# Designing an antibody Fv against a Patulibacter tautomerase-domain protein

The target is a 4-oxalocrotonate tautomerase domain-containing protein from Patulibacter, possibly a single domain of it. The binder is an antibody Fv with chains VH and VL, numbered sequentially along each chain rather than by an antibody scheme.

Target sequence: MPILHVRALPTHDPTDVRSVVEGLCEDVAAATGIALAEISVTWTWLAAGHYATGGTAGAAQAEDEHPILVDVLVADRHPQERIERLLLAVADGLGRRTEVTRENVVVTAVPVRSGHVLGRGRIERW

Starting Fv: VH: EVKLEESGGGLVQPGGSMKLSCAASGFKFSETFMDWVRQSPEKGLEWVAEIETKGLSYATNYAESVKGRFTISRDDSRSVVYLQMNNLKPEDTGIYYCTGKLLLYWGQGTTLTVSS VL: DIVLTQSPASLAVSLGQRATISCRASESLFDDNLSQLNWFQQKAGQPPKFLIYAAAILVSGVPARFSGSGSGTDFSLIIHPVEEDDTAVYFCQQSASDVWTFGGGTKLEIK

Structure prediction before any mutation:
């Protein structure tokens, strides 16, 4: 862990999702010092009309509406400064790798308590 | 401004070899997949090959009709993609387009003619 | 390989009217919550130009009179109202598999 879940409406220009998700893993590792092997990123395209903001459903990625949504599941042992660097690295990474500017990305840290992760067949504690 | 310029086309006999080059500018070449697409009156548009980025180990993929005969490669320091074509056949005749970013960017094309 | 069949092979449409071009795939193009079907325009002497991706999403700079629809195996490109500048060959293309394929093309003429 961390585990990033990205949700986006289709972009107007083609997005090379494989290159983006791999790049985001590297961006997070570089910004936080967390080992690359511990970082997971998933990408979900939201169908047209399946994402509303302010009561308006979107069909495709807009410049200043329907921000890309990223949930970051992260162990609650990290200092606040590291969490902030993580969030910024995700938004900046998406801004460099897609048509979306970093200002149209919402990144949310979801802290996970010790003992609330099962990984590699074991309850993880910290 | 995005720009793709192909070169290296021409006339070649069956069984011969040819190497195409494509010079790229105006975008982040090293972070972009590059493809070759060809066009002929007989077969229309036909995807030929793709090369991925360094982060994906420069992985390649080929149309079945060219596997074993064509090799796509890239030089990120020079922003150039290549297509080495060996054992050419008359059916390889066509206009070869350099493309980038999942077919968003296109060059003007270079013509290959494979004929006796 | 996924086969894309376009119809009609050619189409003549009066200025200001609606043109509809069809593309049928040999298997479903639905993958990763998107219909992986794209549309290209090619004018004489030029390379193809990307118009629509994921069945219905207009590429940046493409006029709103172009639209796309469909899902699964059946897709349409719609041009309304048709303008003289729309004289071209239109191609569908799929990116649902690792081997990309194109339709045979539909020639649009303005009569």

The starting site covers a target loop from Pro10 to Asp16, Arg18 on the following helix, Trp45 on a strand and Ala60 in another loop. VH meets the Asp13 to Arg18 stretch, while VL meets Pro10 to Pro14, Trp45 and Ala60.

Every structure and binding outcome here is computed, not measured. Each candidate is made from the best design so far, called the parent, and compared with it.

## 1. VH p.Leu102Ala

With p.Leu102Ala in CDR-H3, predicted affinity falls. VH Leu102 rests against target Pro14 and Asp16, whereas the alanine candidate cannot be placed reliably on the target. A methyl group probably fills too little of the space that leucine occupies.

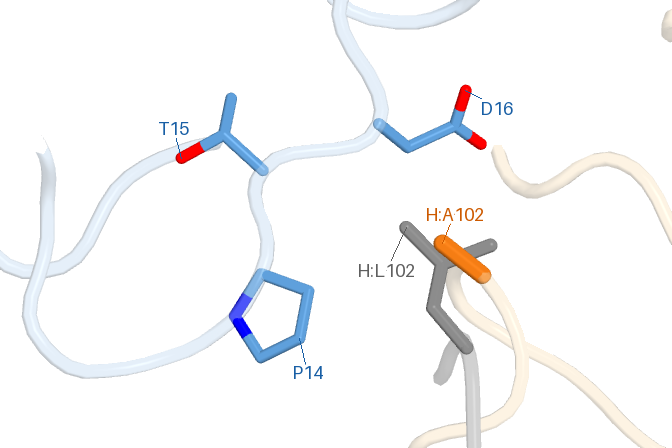
VH p.Leu102Ala beside target Pro14, Thr15 and Asp16, with the old side chain gray, the new one orange and target residues blue. Throughout, dashed lines are the polar contacts of just the one model drawn; the text counts only contacts that most of the models share.

## 2. VH p.Leu102His

The substitution p.Leu102His gives weaker predicted binding. No dependable binding arrangement emerges, so the new contacts are unknown. Histidine keeps roughly leucine's bulk, but its flat, polar ring may be a poor match for the surface at target Pro14.

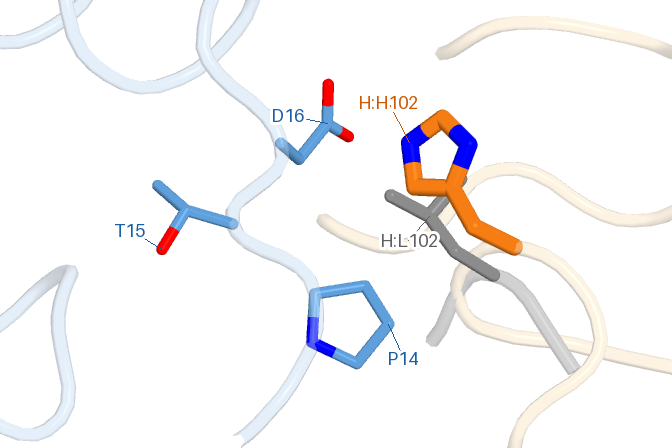
VH p.Leu102His with target Pro14, Thr15 and Asp16.

## 3. VH p.Lys28Val, VH p.Leu102Arg and VL p.Leu34Ala

When VH p.Lys28Val, VH p.Leu102Arg and VL p.Leu34Ala are combined, predicted binding is reduced. In the parent, VH Lys28 only grazes target Arg96, VH Leu102 covers Pro14 and Asp16, and VL Leu34 lies against Pro10 and Trp45. The candidate's placement is uncertain. Losing both hydrophobic leucines is a plausible cause, but the individual effects cannot be separated.

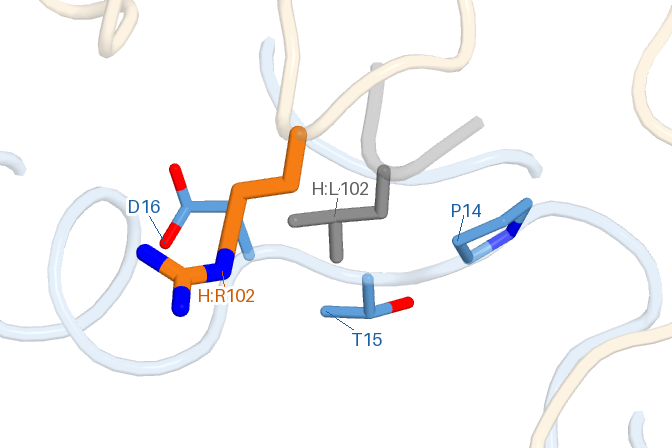
VH p.Leu102Arg with target Pro14, Thr15 and Asp16.

## 4. VH p.Lys101Trp

Introducing p.Lys101Trp into CDR-H3 makes predicted binding weaker. VH Lys101 hardly reaches target Pro14, yet with tryptophan the complex is no longer well defined. The bulky ring may crowd the interface or disturb the loop that presents VH Leu102. The starting Fv remains the parent.

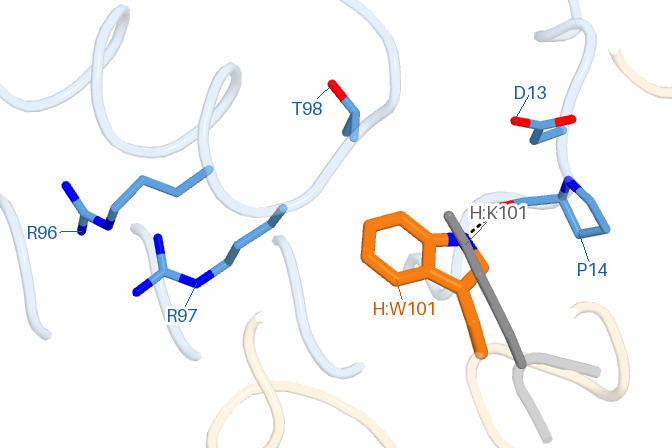
VH p.Lys101Trp with target Asp13, Pro14, Arg96 and Arg97.

## 5. VL p.Tyr53His

With p.Tyr53His in the VL framework, predicted affinity rises sharply. The tyrosine leans on target Thr11. Histidine instead hydrogen-bonds to the backbone of Thr11 and His12 and sits against Pro14. Its smaller ring, with nitrogens able to donate or accept hydrogen bonds, appears to suit the exposed backbone of this loop. This candidate becomes the parent.

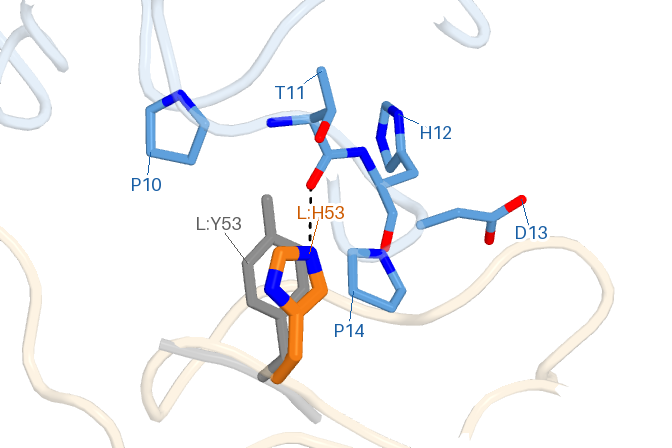
VL p.Tyr53His with the target loop from Pro10 to Pro14.

## 6. VH p.Gly55Tyr

The CDR-H2 substitution p.Gly55Tyr leaves predicted binding essentially unchanged. Glycine has only marginal contact with target Glu22, while tyrosine lies along Glu22 and Glu26, and VH Leu56 also settles against Glu22. The added contact may be offset by the cost of accommodating a large ring. The substitution is not kept.

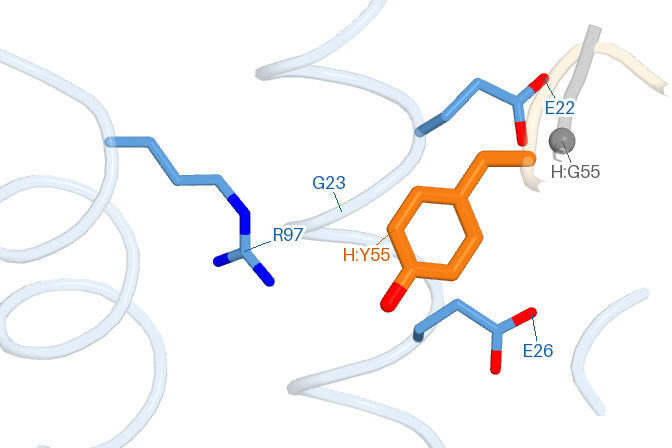
VH p.Gly55Tyr with target Glu22, Gly23, Glu26 and Arg97.

## 7. VH p.Thr53His, VH p.Leu56Arg and VL p.Val59Gln

Together, VH p.Thr53His, VH p.Leu56Arg and VL p.Val59Gln make predicted binding much weaker. VH His53 and VL Gln59 turn glancing contacts into hydrogen bonds, to target Ser19 and Asp13 respectively. VH Leu56 lies against target Arg18 and bonds to Glu22 through its backbone. Arginine there forms a salt bridge with Glu22, but also brings positive charge close to Arg18.

Elsewhere, VH Glu52 loses its salt bridge to target Arg18, VH Glu31 its backbone hydrogen bond to Ser19, and VL Asn33 its packing against Trp45. Repulsion and these losses probably outweigh the new bonds, though no one substitution can be blamed.

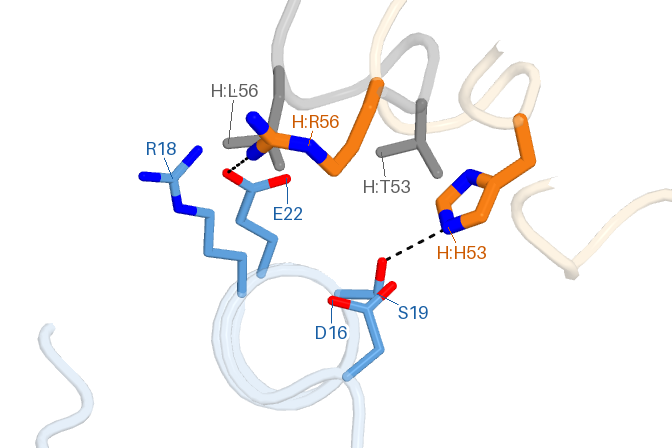
VH p.Leu56Arg and p.Thr53His with target Asp16, Arg18, Ser19 and Glu22.

## 8. VL p.Ile57His, p.Val59Asn and p.Ser60Tyr

This candidate carries p.Ile57His, p.Val59Asn and p.Ser60Tyr in CDR-L2, and predicted affinity falls steeply. In the parent, VL Ile57 contacts target Pro10 and Ala60, VL Val59 brushes His12 and Asp13, and VL Ser60 hydrogen-bonds to Asp13 through backbone and side chain. The candidate yields no trustworthy complex. It may sacrifice both nonpolar packing and a close polar fit.

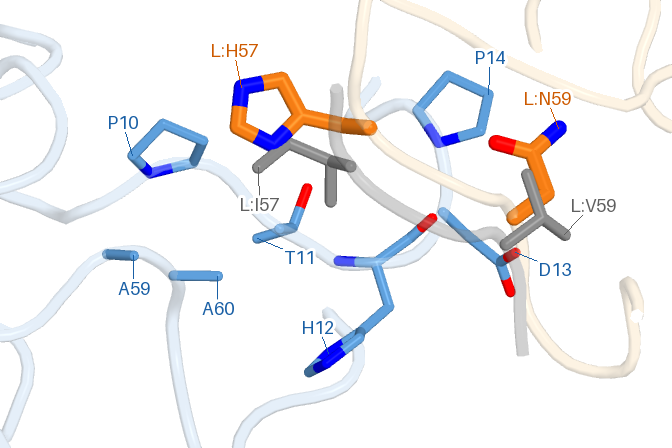
VL p.Ile57His and p.Val59Asn with target Pro10 to Pro14, Ala59 and Ala60.

## 9. VL p.Ile57Ser

With p.Ile57Ser alone, predicted binding is reduced. Isoleucine fits against target Pro10 and Ala60, but serine merely skims that surface, and VL His53 loses its hydrogen bond to the backbone of target His12. This suggests that a sizeable hydrophobic side chain both covers the patch and steadies nearby bonds. The parent is retained.

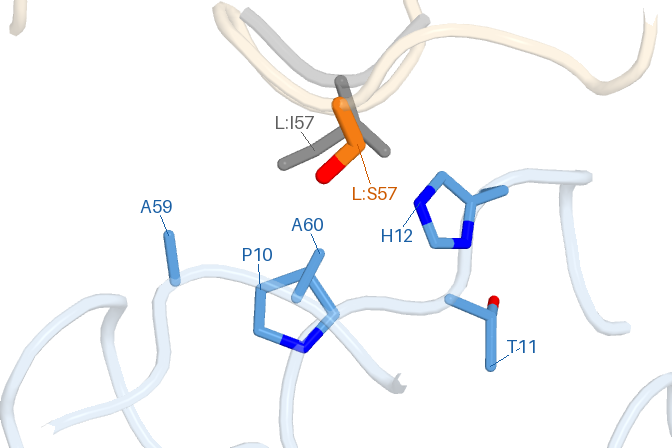
VL p.Ile57Ser with target Pro10, Thr11, His12 and Ala60.

## 10. VH p.Glu31Tyr, p.Thr53Ile and p.Gly55Val

Combining p.Glu31Tyr in CDR-H1 with p.Thr53Ile and p.Gly55Val in CDR-H2 gives stronger predicted binding. VH Tyr31 lies against target Arg96, giving up the glutamate's salt bridge to Arg97 and backbone hydrogen bond to Ser19. VH Ile53 presses on target Ser19, and VH Val55 on Ser19, Glu22 and Glu26, where their predecessors scarcely reach the helix.

VH Lys28 also gains a hydrogen bond to the backbone of target Arg96, and VH Phe33 and Leu56 close in on Ser19. Packing is lost between VH Leu104 and target Pro14, and between VL Asn33 and Trp45. A closer fit to the helices probably accounts for the gain, but the credit belongs to the set. This candidate becomes the parent.

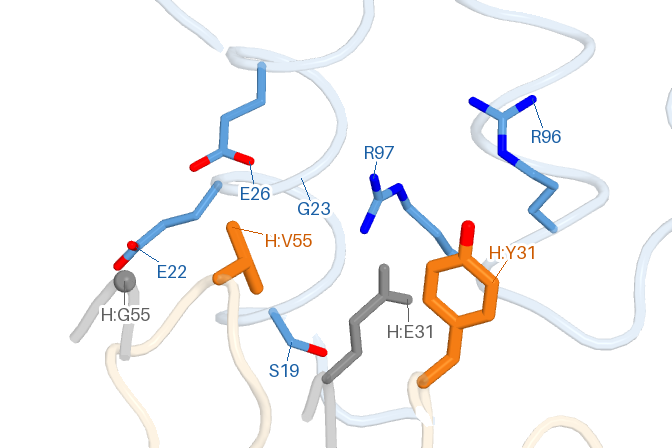
VH p.Gly55Val and p.Glu31Tyr with target Ser19, Glu22, Glu26, Arg96 and Arg97.

## 11. VH p.Leu102Met, VL p.Asp32Gly and VL p.Ile57Ala

With VH p.Leu102Met, VL p.Asp32Gly and VL p.Ile57Ala, predicted binding is greatly reduced. Methionine keeps leucine's contacts with target Pro14 and Asp16. VL Gly32 loses the aspartate's faint contact with target Val17 and Trp45, and VL Ala57 no longer holds Pro10 and Ala60. The backbone hydrogen bond from VL Leu58 to target His12 also disappears. Shortening VL Ile57 probably contributes, as candidate 9 suggests, but the other substitutions may matter too.

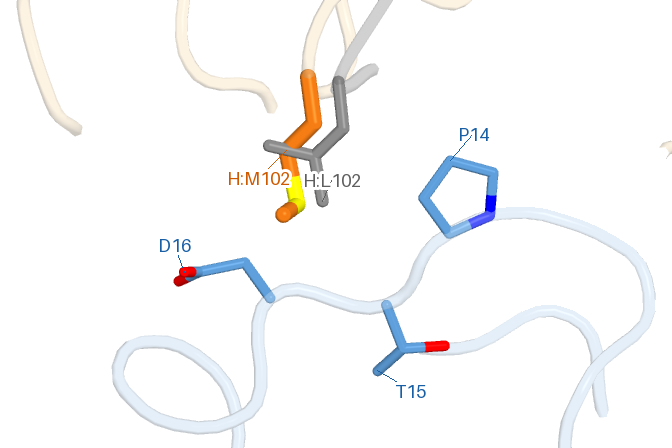
VH p.Leu102Met with target Pro14, Thr15 and Asp16.

## 12. VH p.Val55Tyr

After p.Val55Tyr, predicted affinity falls sharply. Tyrosine keeps contact with target Glu22 and Glu26 but exchanges Ser19 for Gly23. VH Lys28 loses its bond to the backbone of target Arg96, although VH Leu104 regains Pro14. Tyrosine roughly matches glycine in candidate 6 and does far worse than valine here, suggesting that a compact, branched shape matters more than bulk. Valine stays.

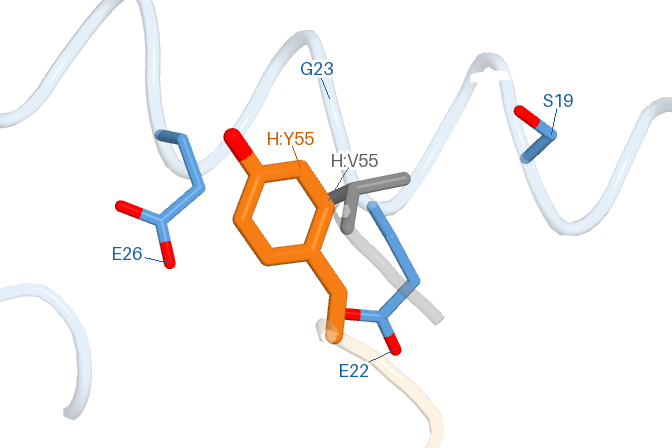
VH p.Val55Tyr with target Ser19, Glu22, Gly23 and Glu26.

## 13. VL p.Ser60Asn

For p.Ser60Asn in CDR-L2, predicted binding is about the same. Asparagine preserves serine's backbone and side-chain hydrogen bonds to target Asp13 and adds some packing against it. Either small polar residue seems able to serve this aspartate, and the parent keeps serine.

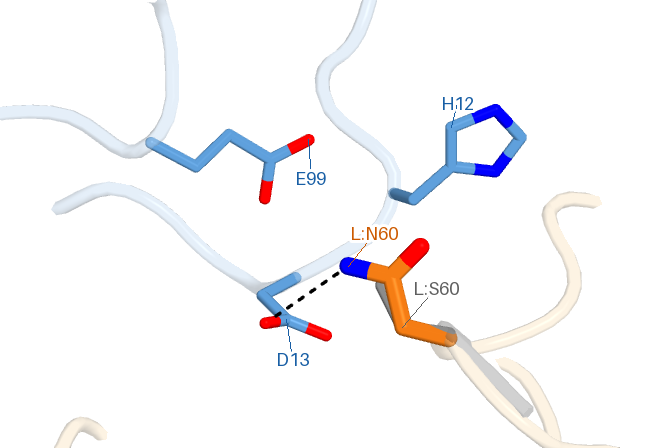
VL p.Ser60Asn with target His12, Asp13 and Glu99.

## 14. VH p.Phe33Arg

With p.Phe33Arg in CDR-H1, predicted binding is improved. Phenylalanine rests on target Asp16 and Ser19, whereas arginine only just reaches Asp16. VH Glu52 also loses its salt bridge to target Arg18 and ends up near the like-charged Asp16. These contacts do not explain the gain. Arginine might offset the local negative charge, but that is conjecture. This candidate becomes the parent.

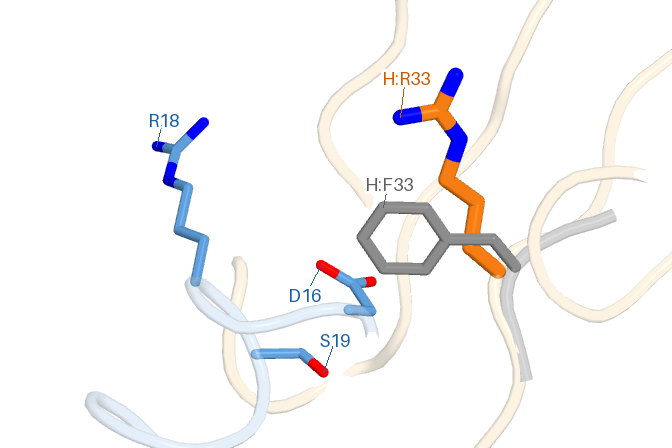
VH p.Phe33Arg with target Asp16, Arg18 and Ser19.

## 15. VH p.Leu102Trp

The CDR-H3 substitution p.Leu102Trp yields weaker predicted binding. Leucine spans target Pro14, Thr15 and Asp16. Tryptophan gives up Thr15 but adds a hydrogen bond to Asp16, while VH Leu104 and VL Phe50 gain contact with Pro14. Alongside the alanine and histidine results, this suggests that leucine's size and aliphatic shape count for more than an added bond. The substitution is not kept.

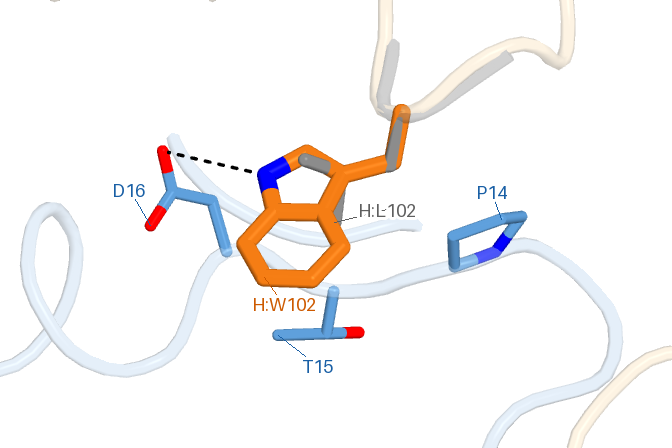
VH p.Leu102Trp with target Pro14, Thr15 and Asp16.

## The resulting design

Candidate 14 is the best overall, with much stronger predicted binding than the starting Fv and a confidently modelled interface. It carries VL p.Tyr53His and VH p.Glu31Tyr, p.Phe33Arg, p.Thr53Ile and p.Gly55Val.

Final Fv: VH: EVKLEESGGGLVQPGGSMKLSCAASGFKFSYTRMDWVRQSPEKGLEWVAEIEIKVLSYATNYAESVKGRFTISRDDSRSVVYLQMNNLKPEDTGIYYCTGKLLLYWGQGTTLTVSS VL: DIVLTQSPASLAVSLGQRATISCRASESLFDDNLSQLNWFQQKAGQPPKFLIHAAAILVSGVPARFSGSGSGTDFSLIIHPVEEDDTAVYFCQQSASDVWTFGGGTKLEIK

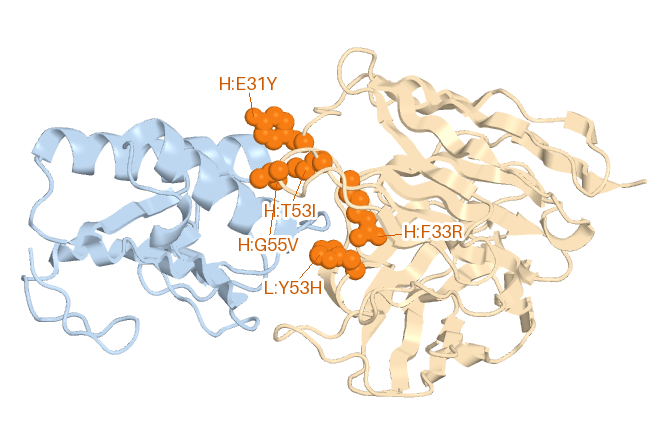
The whole final complex, with the target pale blue, the binder pale orange and side chains that differ from the start as orange spheres.

## What this target wants from a binder

Along the target's Pro10 to Asp16 loop, the predictions favor hydrogen bonding flanked by aliphatic packing. VL His53 bonds to the loop backbone, a small polar residue at VL 60 serves Asp13, VL Ile57 covers Pro10 and nearby Ala60, and VH Leu102 fits over Pro14 to Asp16. Alongside them, VL Asp32, Asn33 and Leu34 engage target Trp45.

At the helices, the favored combination is branched VH Ile53 and Val55 against the target's Ser19 to Glu26 stretch, with aromatic VH Tyr31 against Arg96 and Arg97. Arginine is preferred to phenylalanine at VH 33, for unclear reasons.

The predictions argue against shrinking VL Ile57, replacing VH Leu102, or placing large rings at VH 55 or VH 101. More tentatively, they disfavor positive charge at VH 56, beside target Arg18, and new polar bonds that come at the expense of existing contacts.